# Mutating a minibinder against bacterial Cu-Zn superoxide dismutase

Target, bacterial superoxide dismutase [Cu-Zn]: MKLKTMLTAASAAVFLSACGGEPNTAPANAPESAAPEMNHHQAHSADTEAATGGGYIAVLRGTEGNENIYGSVTFTQDADGVMVMAHVEGLPANSTHGFHVHEFGDCSAPDATSAGGHFNPYDRDHGAPDSDERHVGDLGNLDSDASGMAHLEQLDHKLSLTGEHRILGKAVVVHAQADDLSSQPVGNAGARIACGVIEDIDSIEY

Starting binder: DDDDDDDFDDLEDDDDGGGGEDKRKRKKRRLIRFARRLNKKYQKYRKANKNGGPKARKKFREKFRKSYRKVRRRFIKLFRKR

Computed backbone of the complex, before any changes:
Amino acid sequence: MKLKTMLTAASAAVFLSACGGEPNTAPANAPESAAPEMNHHQAHSADTEAATGGGYIAVLRGTEGNENIYGSVTFTQDADGVMVMAHVEGLPANSTHGFHVHEFGDCSAPDATSAGGHFNPYDRDHGAPDSDERHVGDLGNLDSDASGMAHLEQLDHKLSLTGEHRILGKAVVVHAQADDLSSQPVGNAGARIACGVIEDIDSIEY
Amino acid sequence: DDDDDDDFDDLEDDDDGGGGEDKRKRKKRRLIRFARRLNKKYQKYRKANKNGGPKARKKFREKFRKSYRKVRRRFIKLFRKR
């Protein structure tokens, strides 16, 4: 009767049901037979995270016309949320830039429009990072110093590294202008000046 | 109190001849190594303090933040040098 046993049946294996346009048949059972072998994996979310080492990274590159911008954003598991640590260089000096997780991990468009909108799995309004009403991806702003460098250390309470709405495979986007933290739907942050796909920190290739 | 600082000092070997692609690959490697060290150090602090309540967690984050500032300052020097 150790700590490990308590992870068994709490599996919310039903997470995946959302996808199955046809969870195959009638389903019901699958979910709470929950037992899906997943029991031997314990809380499936925890097992998945353990394999990832508990962290993600997005390596940022400037969009077309912004090739001087470069940096990274790290997402590290915390007991109270996700610790976000950003380091970005090549920004205009002494300026403020919207900073968000976008729904598609696709930075291939020259202007990063391929990344879609803010990651918003709960259909909330745009807001400040400390607001209860925000997109999951609403991380607020980065502020650059006189040398054009921005850094951020922010504990976020809405991001998740595990489960159905985890940010793995999404994108981080930095914007040309400040997020005003209230205008719908995107805070008037303007053009996308840097983009990076969120990858597992332990398996990302050089 | 960490062994991690040394790795950043060794990132610079290499030719300087590369074009934009090679330079971008070097920056990517440096960023990834930096990030992995931060994540590892953060998780180490978190695990060492897992028995505490909210106040203990706040304290370990403050200790980590001090360490992170030192490592980041050093990383910035290396990153910008090349």

All structures and binding outcomes here are computed predictions, not measurements.

## Helix 2 and the target's C-terminal end

Mutant 1 combines R36Y and R72N. Binder Arg36 hydrogen-bonds to the backbone of target Ile201, Asp202 and Ile204, and to Tyr206, while binder Arg72 hydrogen-bonds to target His151. The predicted binding outlook is strongly negative. The model cannot place this binder reliably, and the two mutations' effects cannot be separated. The starting design remains the parent sequence.

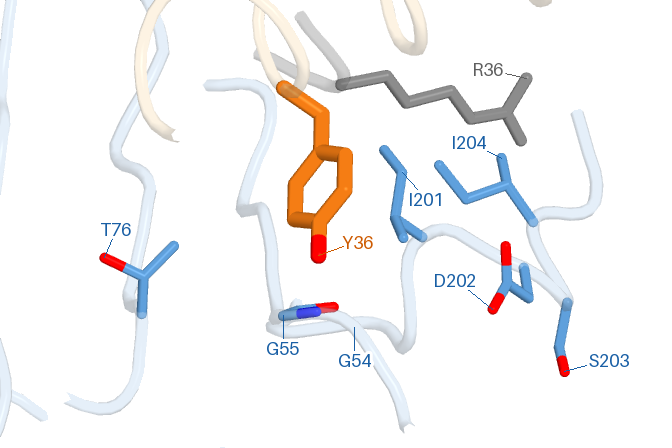
R36Y, with the old side chain gray, the new one orange, and target residues, including Ile201, Asp202 and Ile204, blue. Throughout, dashed lines are the polar contacts of just the one model drawn; the text follows the consensus of the predictions, so the two can differ.

Mutant 2 carries A35R and R36N. Binder Ala35 rests on target Ile57, beside the backbone bonds of Arg36. The predicted effect on binding, judged against the parent sequence, is a large reduction. No dependable complex emerges. Asparagine may be too short to replace arginine, though crowding at position 35 could also contribute.

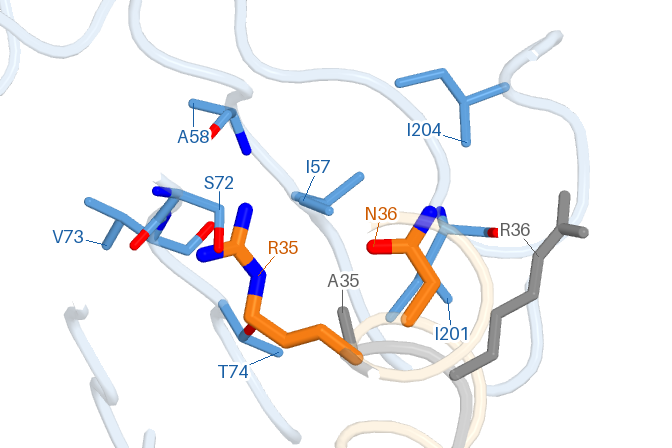
A35R and R36N laid onto the parent's pose, near target Ile57, Thr74, Ile201 and Ile204.

Mutant 3 pairs A35F with N39Y. Binder Ala35 touches target Ile57, and binder Asn39 meets target Ile201 and hydrogen-bonds to the Gly53 backbone. Our model suggests that the pair hinders recognition of the target. Phe35 reaches target Ile57, Thr74 and Ile201, and Tyr39 lies against Gly54, Gly55, Ile201 and Asp202. However, the binder shifts, and its Lys28 and Arg36 lose backbone bonds to target Glu205 and Asp202, respectively. The rings may add packing at the expense of hydrogen-bond geometry.

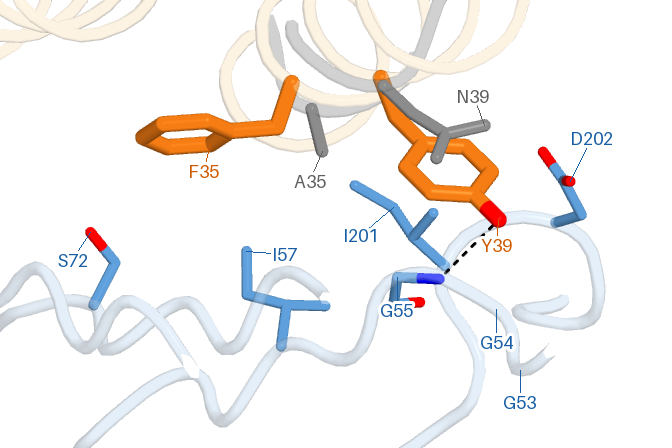
A35F and N39Y, with the parent laid onto the new pose, near target Gly53, Ile57 and Ile201.

Mutant 4 introduces K28L and R36A. Binder Lys28 touches target Val59 and Tyr206 and bonds to the Glu205 backbone, next to the stretch held by binder Arg36. Predicted binding verdict: greatly worsened. The placement is too uncertain to read contacts from, but neither new side chain can donate a hydrogen bond, which may release the target's tail.

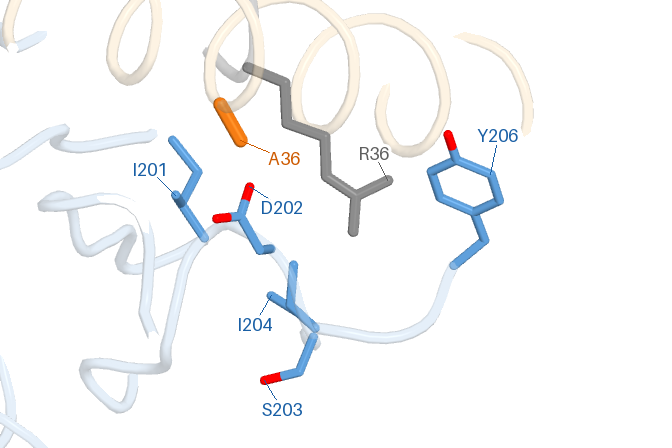
R36A laid onto the parent's pose, beside target Ile201, Asp202, Ile204 and Tyr206.

## The end of helix 3

Mutant 5 is F79L. Binder Phe79 lies against target Tyr70 and Glu89. The mutation leaves the design a stronger predicted binder. Leu79 touches target His87, and binder Lys27 gains a hydrogen bond to target Tyr70, although binder Arg33 leaves target Tyr206. A smaller hydrophobic side chain may fit better against these strands. This mutant becomes the parent sequence.

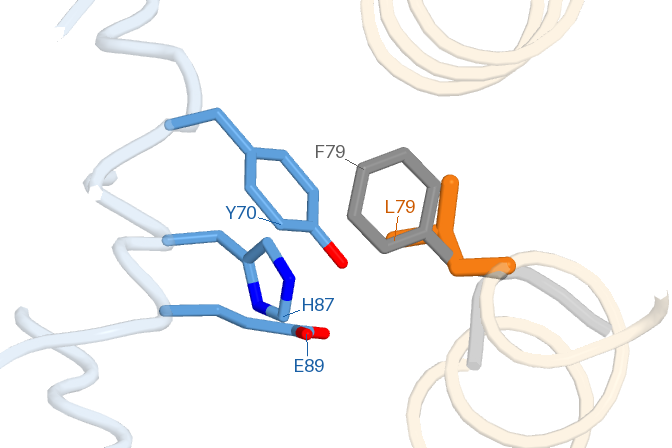
F79L with target Tyr70, His87 and Glu89.

## Around target Ile204 and Tyr206

Mutant 6 makes R29H, where binder Arg29 leans on target Tyr206. The modelled binding outlook is negative. His29 still touches Tyr206, but the bond from binder Lys27 to target Tyr70 disappears. That indirect loss may matter, as the local contacts do not explain the result.

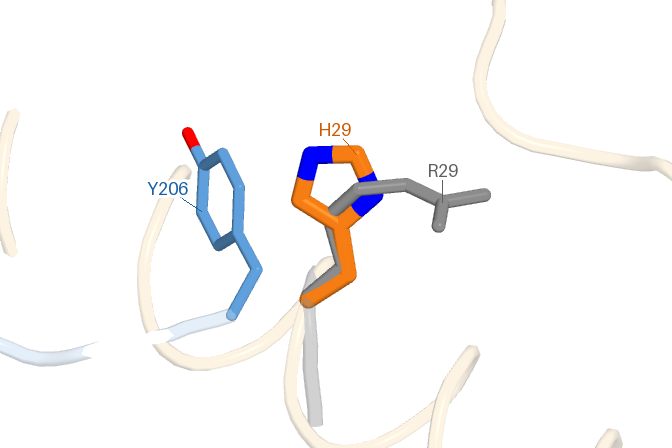
R29H beside target Tyr206.

Mutant 7 joins I32V and R72S. Binder Ile32 sits against target Ile204 and Tyr206. In this parent, binder Arg72 touches target His151 and forms a salt bridge with Glu153. The computed effect on binding is a large reduction, with no trustworthy pose. Reduced hydrophobic packing, a lost charge pair or both could be responsible.

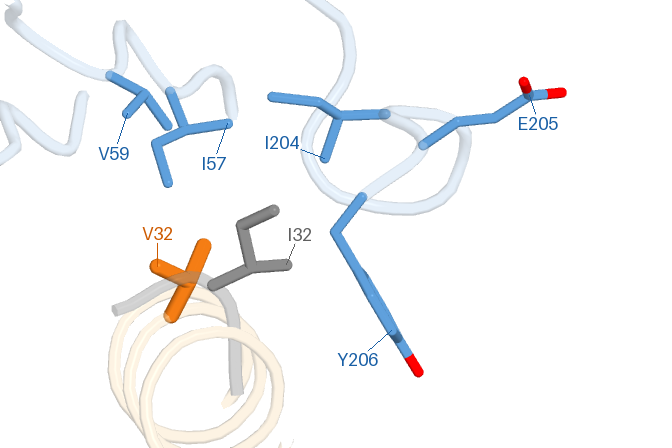
I32V laid onto the parent's pose, near target Val59, Ile204 and Tyr206.

Mutant 8 is R36K alone. Binder Arg36 still bonds to the backbone of target Ile201, Asp202 and Ile204. Our model suggests that R36K severely hinders recognition. Lys36 touches Ile201 but makes none of those bonds, and binder Gln43 and Arg46 lose contacts with target Gln77. Positive charge alone appears insufficient. Arginine's broad guanidinium group can probably span backbone carbonyls that lysine's amine cannot, which also fits the earlier mutants carrying tyrosine, asparagine or alanine here.

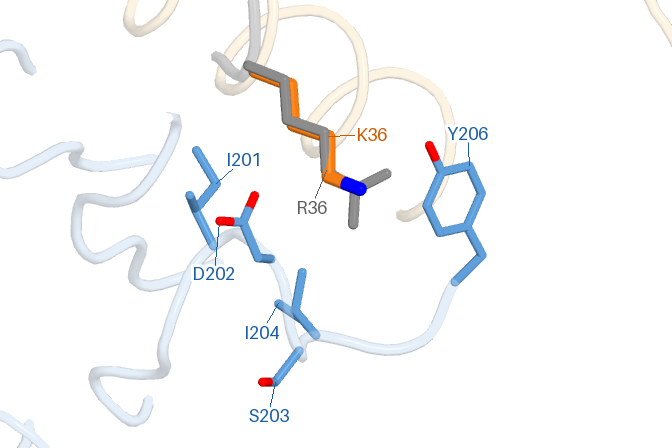
R36K with target Ile201, Asp202, Ser203, Ile204 and Tyr206.

## The target's strands and the Gln77 edge

Mutant 9 combines A35M and I76T. Binder Ala35 touches target Ile57, and binder Ile76 touches target His87, Met149 and His151. Predicted binding verdict: improved. The binder repositions, with Met35 against target Ile201. Binder Thr76 meets target Tyr70, Gly71 and His87 and hydrogen-bonds to Ser72. Binder Arg29 gains a bond to the target's Tyr206 backbone, and binder Arg24 moves away from the like charge of target Arg61, though binder Lys27 loses target Tyr70.

A flexible methionine and a small hydroxyl-bearing residue may suit this new seating, but neither can be credited alone. Both join F79L in the parent sequence.

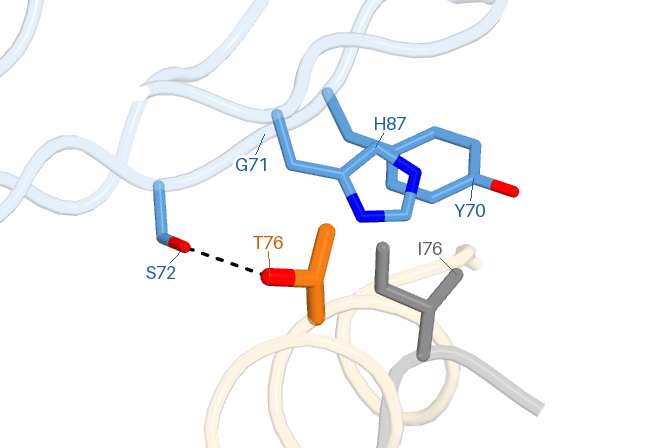
I76T, with the previous binder laid onto the new pose, near target Tyr70, Gly71, Ser72 and His87.

Mutant 10 is Q43S. Binder Gln43 hydrogen-bonds to the backbone of target Gln77. The mutation leaves the design a much weaker predicted binder. Ser43 finds no lasting partner, binder Arg46 loses target Gln77, and binder Phe75 loses target Tyr206. Serine is probably too short to reach the strand's backbone.

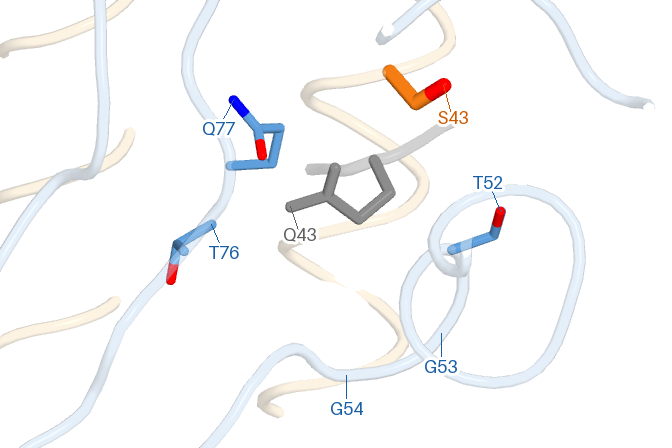
Q43S near target Gly53, Thr76 and Gln77.

Mutant 11 carries L38Q and R46A. Binder Leu38 has no persistent target contact in this parent, while Arg46 lies along target Gln77, Asp78 and Ala79. The computed binding outlook is negative. Gln38 only grazes target Met85, and Ala46 scarcely reaches Gln77 and Asp78. The binder shifts, losing contacts that include its Met35 with target Ile201. Removing a long, positive side chain beside an acidic patch is a plausible cause, though L38Q may contribute.

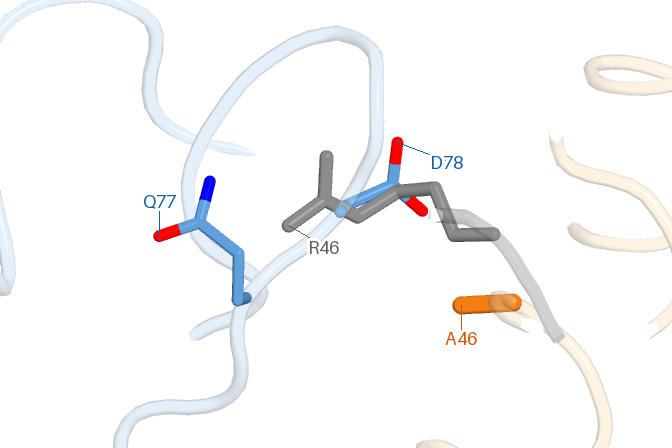
R46A, with the parent laid onto the new pose, beside target Gln77 and Asp78.

Mutant 12 pairs R24V with Q43S. Binder Arg24 now has no regular partner, while Gln43 holds the target's Gln77 backbone. The expected effect on binding, relative to the parent sequence, is a large reduction. Val24 stays unengaged and Ser43 brushes target Gly53. The pose moves, and binder Arg61 loses packing against target Asp78 and Met83. Given mutant 10, Q43S could account for the decline by itself.

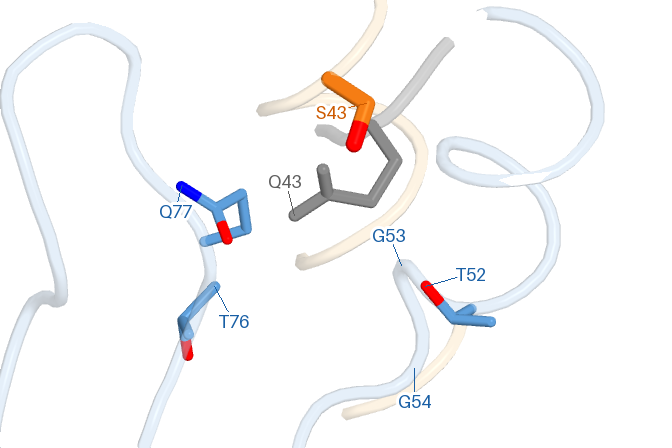
Q43S in mutant 12, near target Gly53, Gly54 and Gln77.

## The sheet from target Tyr70 to Thr76

Mutant 13 introduces L31I and R72S. Binder Leu31 makes no sustained target contact, and Arg72 now lies across target Thr74 and Met85. Our model suggests that the pair hinders recognition. Ile31 remains unengaged, while binder Ser72 hydrogen-bonds to the target's own Ser72. Binder Asn39 trades its bond to target Thr76 for one to the Gly53 backbone, and binder Arg29 loses its bond to target Tyr206. The new hydrogen bonds apparently do not repay what is lost.

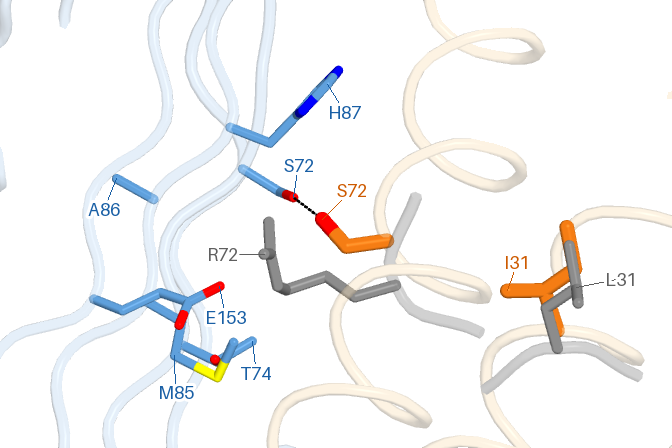
R72S and L31I, with target Ser72, Thr74, Met85 and His87.

Mutant 14 combines I32V and N39A. Binder Ile32 touches target Tyr206, and binder Asn39 hydrogen-bonds to target Thr76. Modelled binding verdict: worsened. In a shifted pose, Val32 meets target Val59 and Tyr206, and Ala39 meets target Thr74. Binder Lys28, Arg29 and Met35 lose contacts with the target's C-terminal end. Alanine cannot make asparagine's side-chain bond, but either shortening might drive the movement.

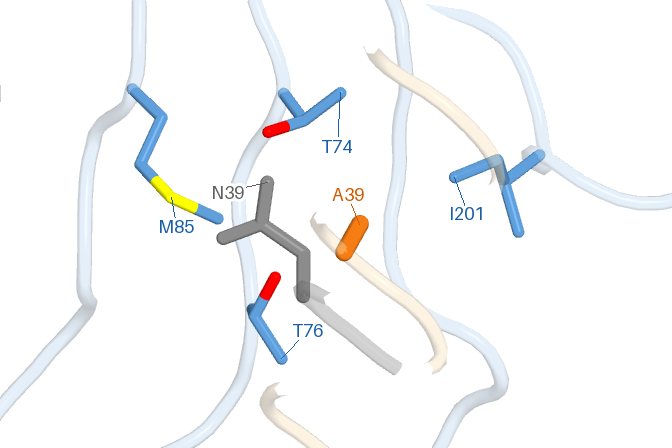
N39A, with the parent laid onto the new pose, near target Thr74, Thr76, Met85 and Ile201.

Mutant 15 is L31I alone, at a binder leucine with no consistent target partner. The mutation leaves the design a far weaker predicted binder. Ile31 reaches target Tyr70, but the shifted pose returns binder Arg24 to the like-charged target Arg61. Binder Arg29 loses its bond to target Tyr206, and binder Met35 leaves target Ile201. Isoleucine branches close to the backbone and may alter how the helix sits. The decline is milder in mutant 13, where R72S accompanies it, so these effects seem to depend on each other.

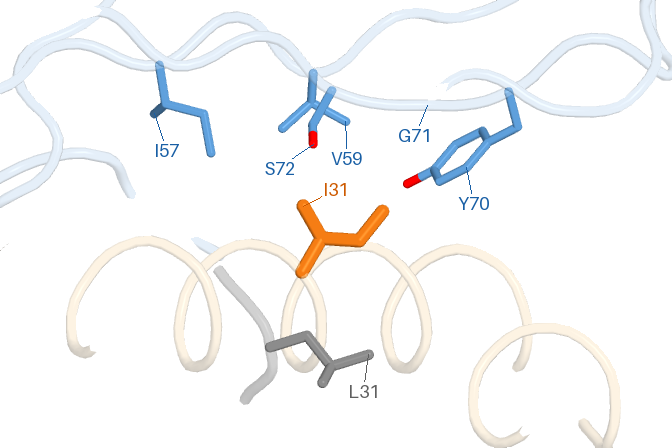
L31I, with the parent laid onto the new pose, near target Val59, Tyr70 and Gly71.

## The whole interface

The best design is mutant 9, carrying A35M, I76T and F79L. It is predicted to bind far better than the start, and its interface is modelled with confidence.

Final binder: DDDDDDDFDDLEDDDDGGGGEDKRKRKKRRLIRFMRRLNKKYQKYRKANKNGGPKARKKFREKFRKSYRKVRRRFTKLLRKR

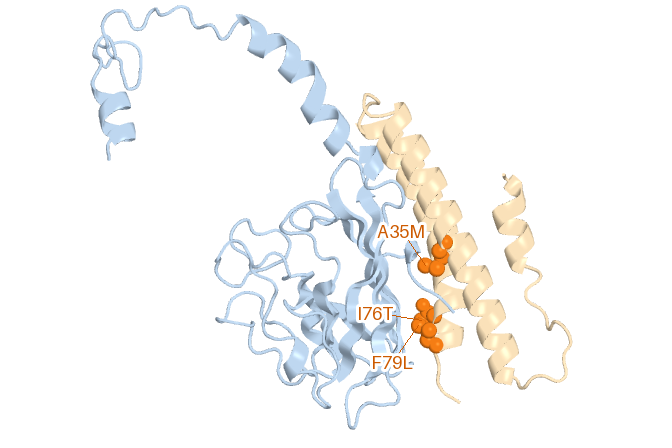
The final complex, with the target pale blue, the binder pale orange, and the side chains changed by A35M, I76T and F79L as orange spheres.

The predictions favor a binder that covers the target's sheet and reaches exposed backbone with long polar side chains. The clearest preferences are arginine at binder position 36, for target Ile201, Asp202 and Ile204, and glutamine at 43, for target Gln77. Single mutations also favor arginine over histidine at 29, leucine over isoleucine at 31, and leucine over phenylalanine at 79. Methionine at 35 and threonine at 76 are supported as a pair, and the case for keeping Ile32, Asn39 and Arg46 rests on combined mutations.

In the final model, binder Tyr42, Phe64, Tyr68 and Phe75 lay aromatic rings over the sheet. Binder Arg57 and Arg61 engage the acidic patch at target Asp78 and Asp80, while binder Arg65 and Arg69 pair with target Glu153. These positions are untested by mutation.

The predictions disfavor shortening the side chains that reach target backbone, placing bulky rings at both 35 and 39, and assuming that a conservative swap is harmless, even at a position with no direct target contact.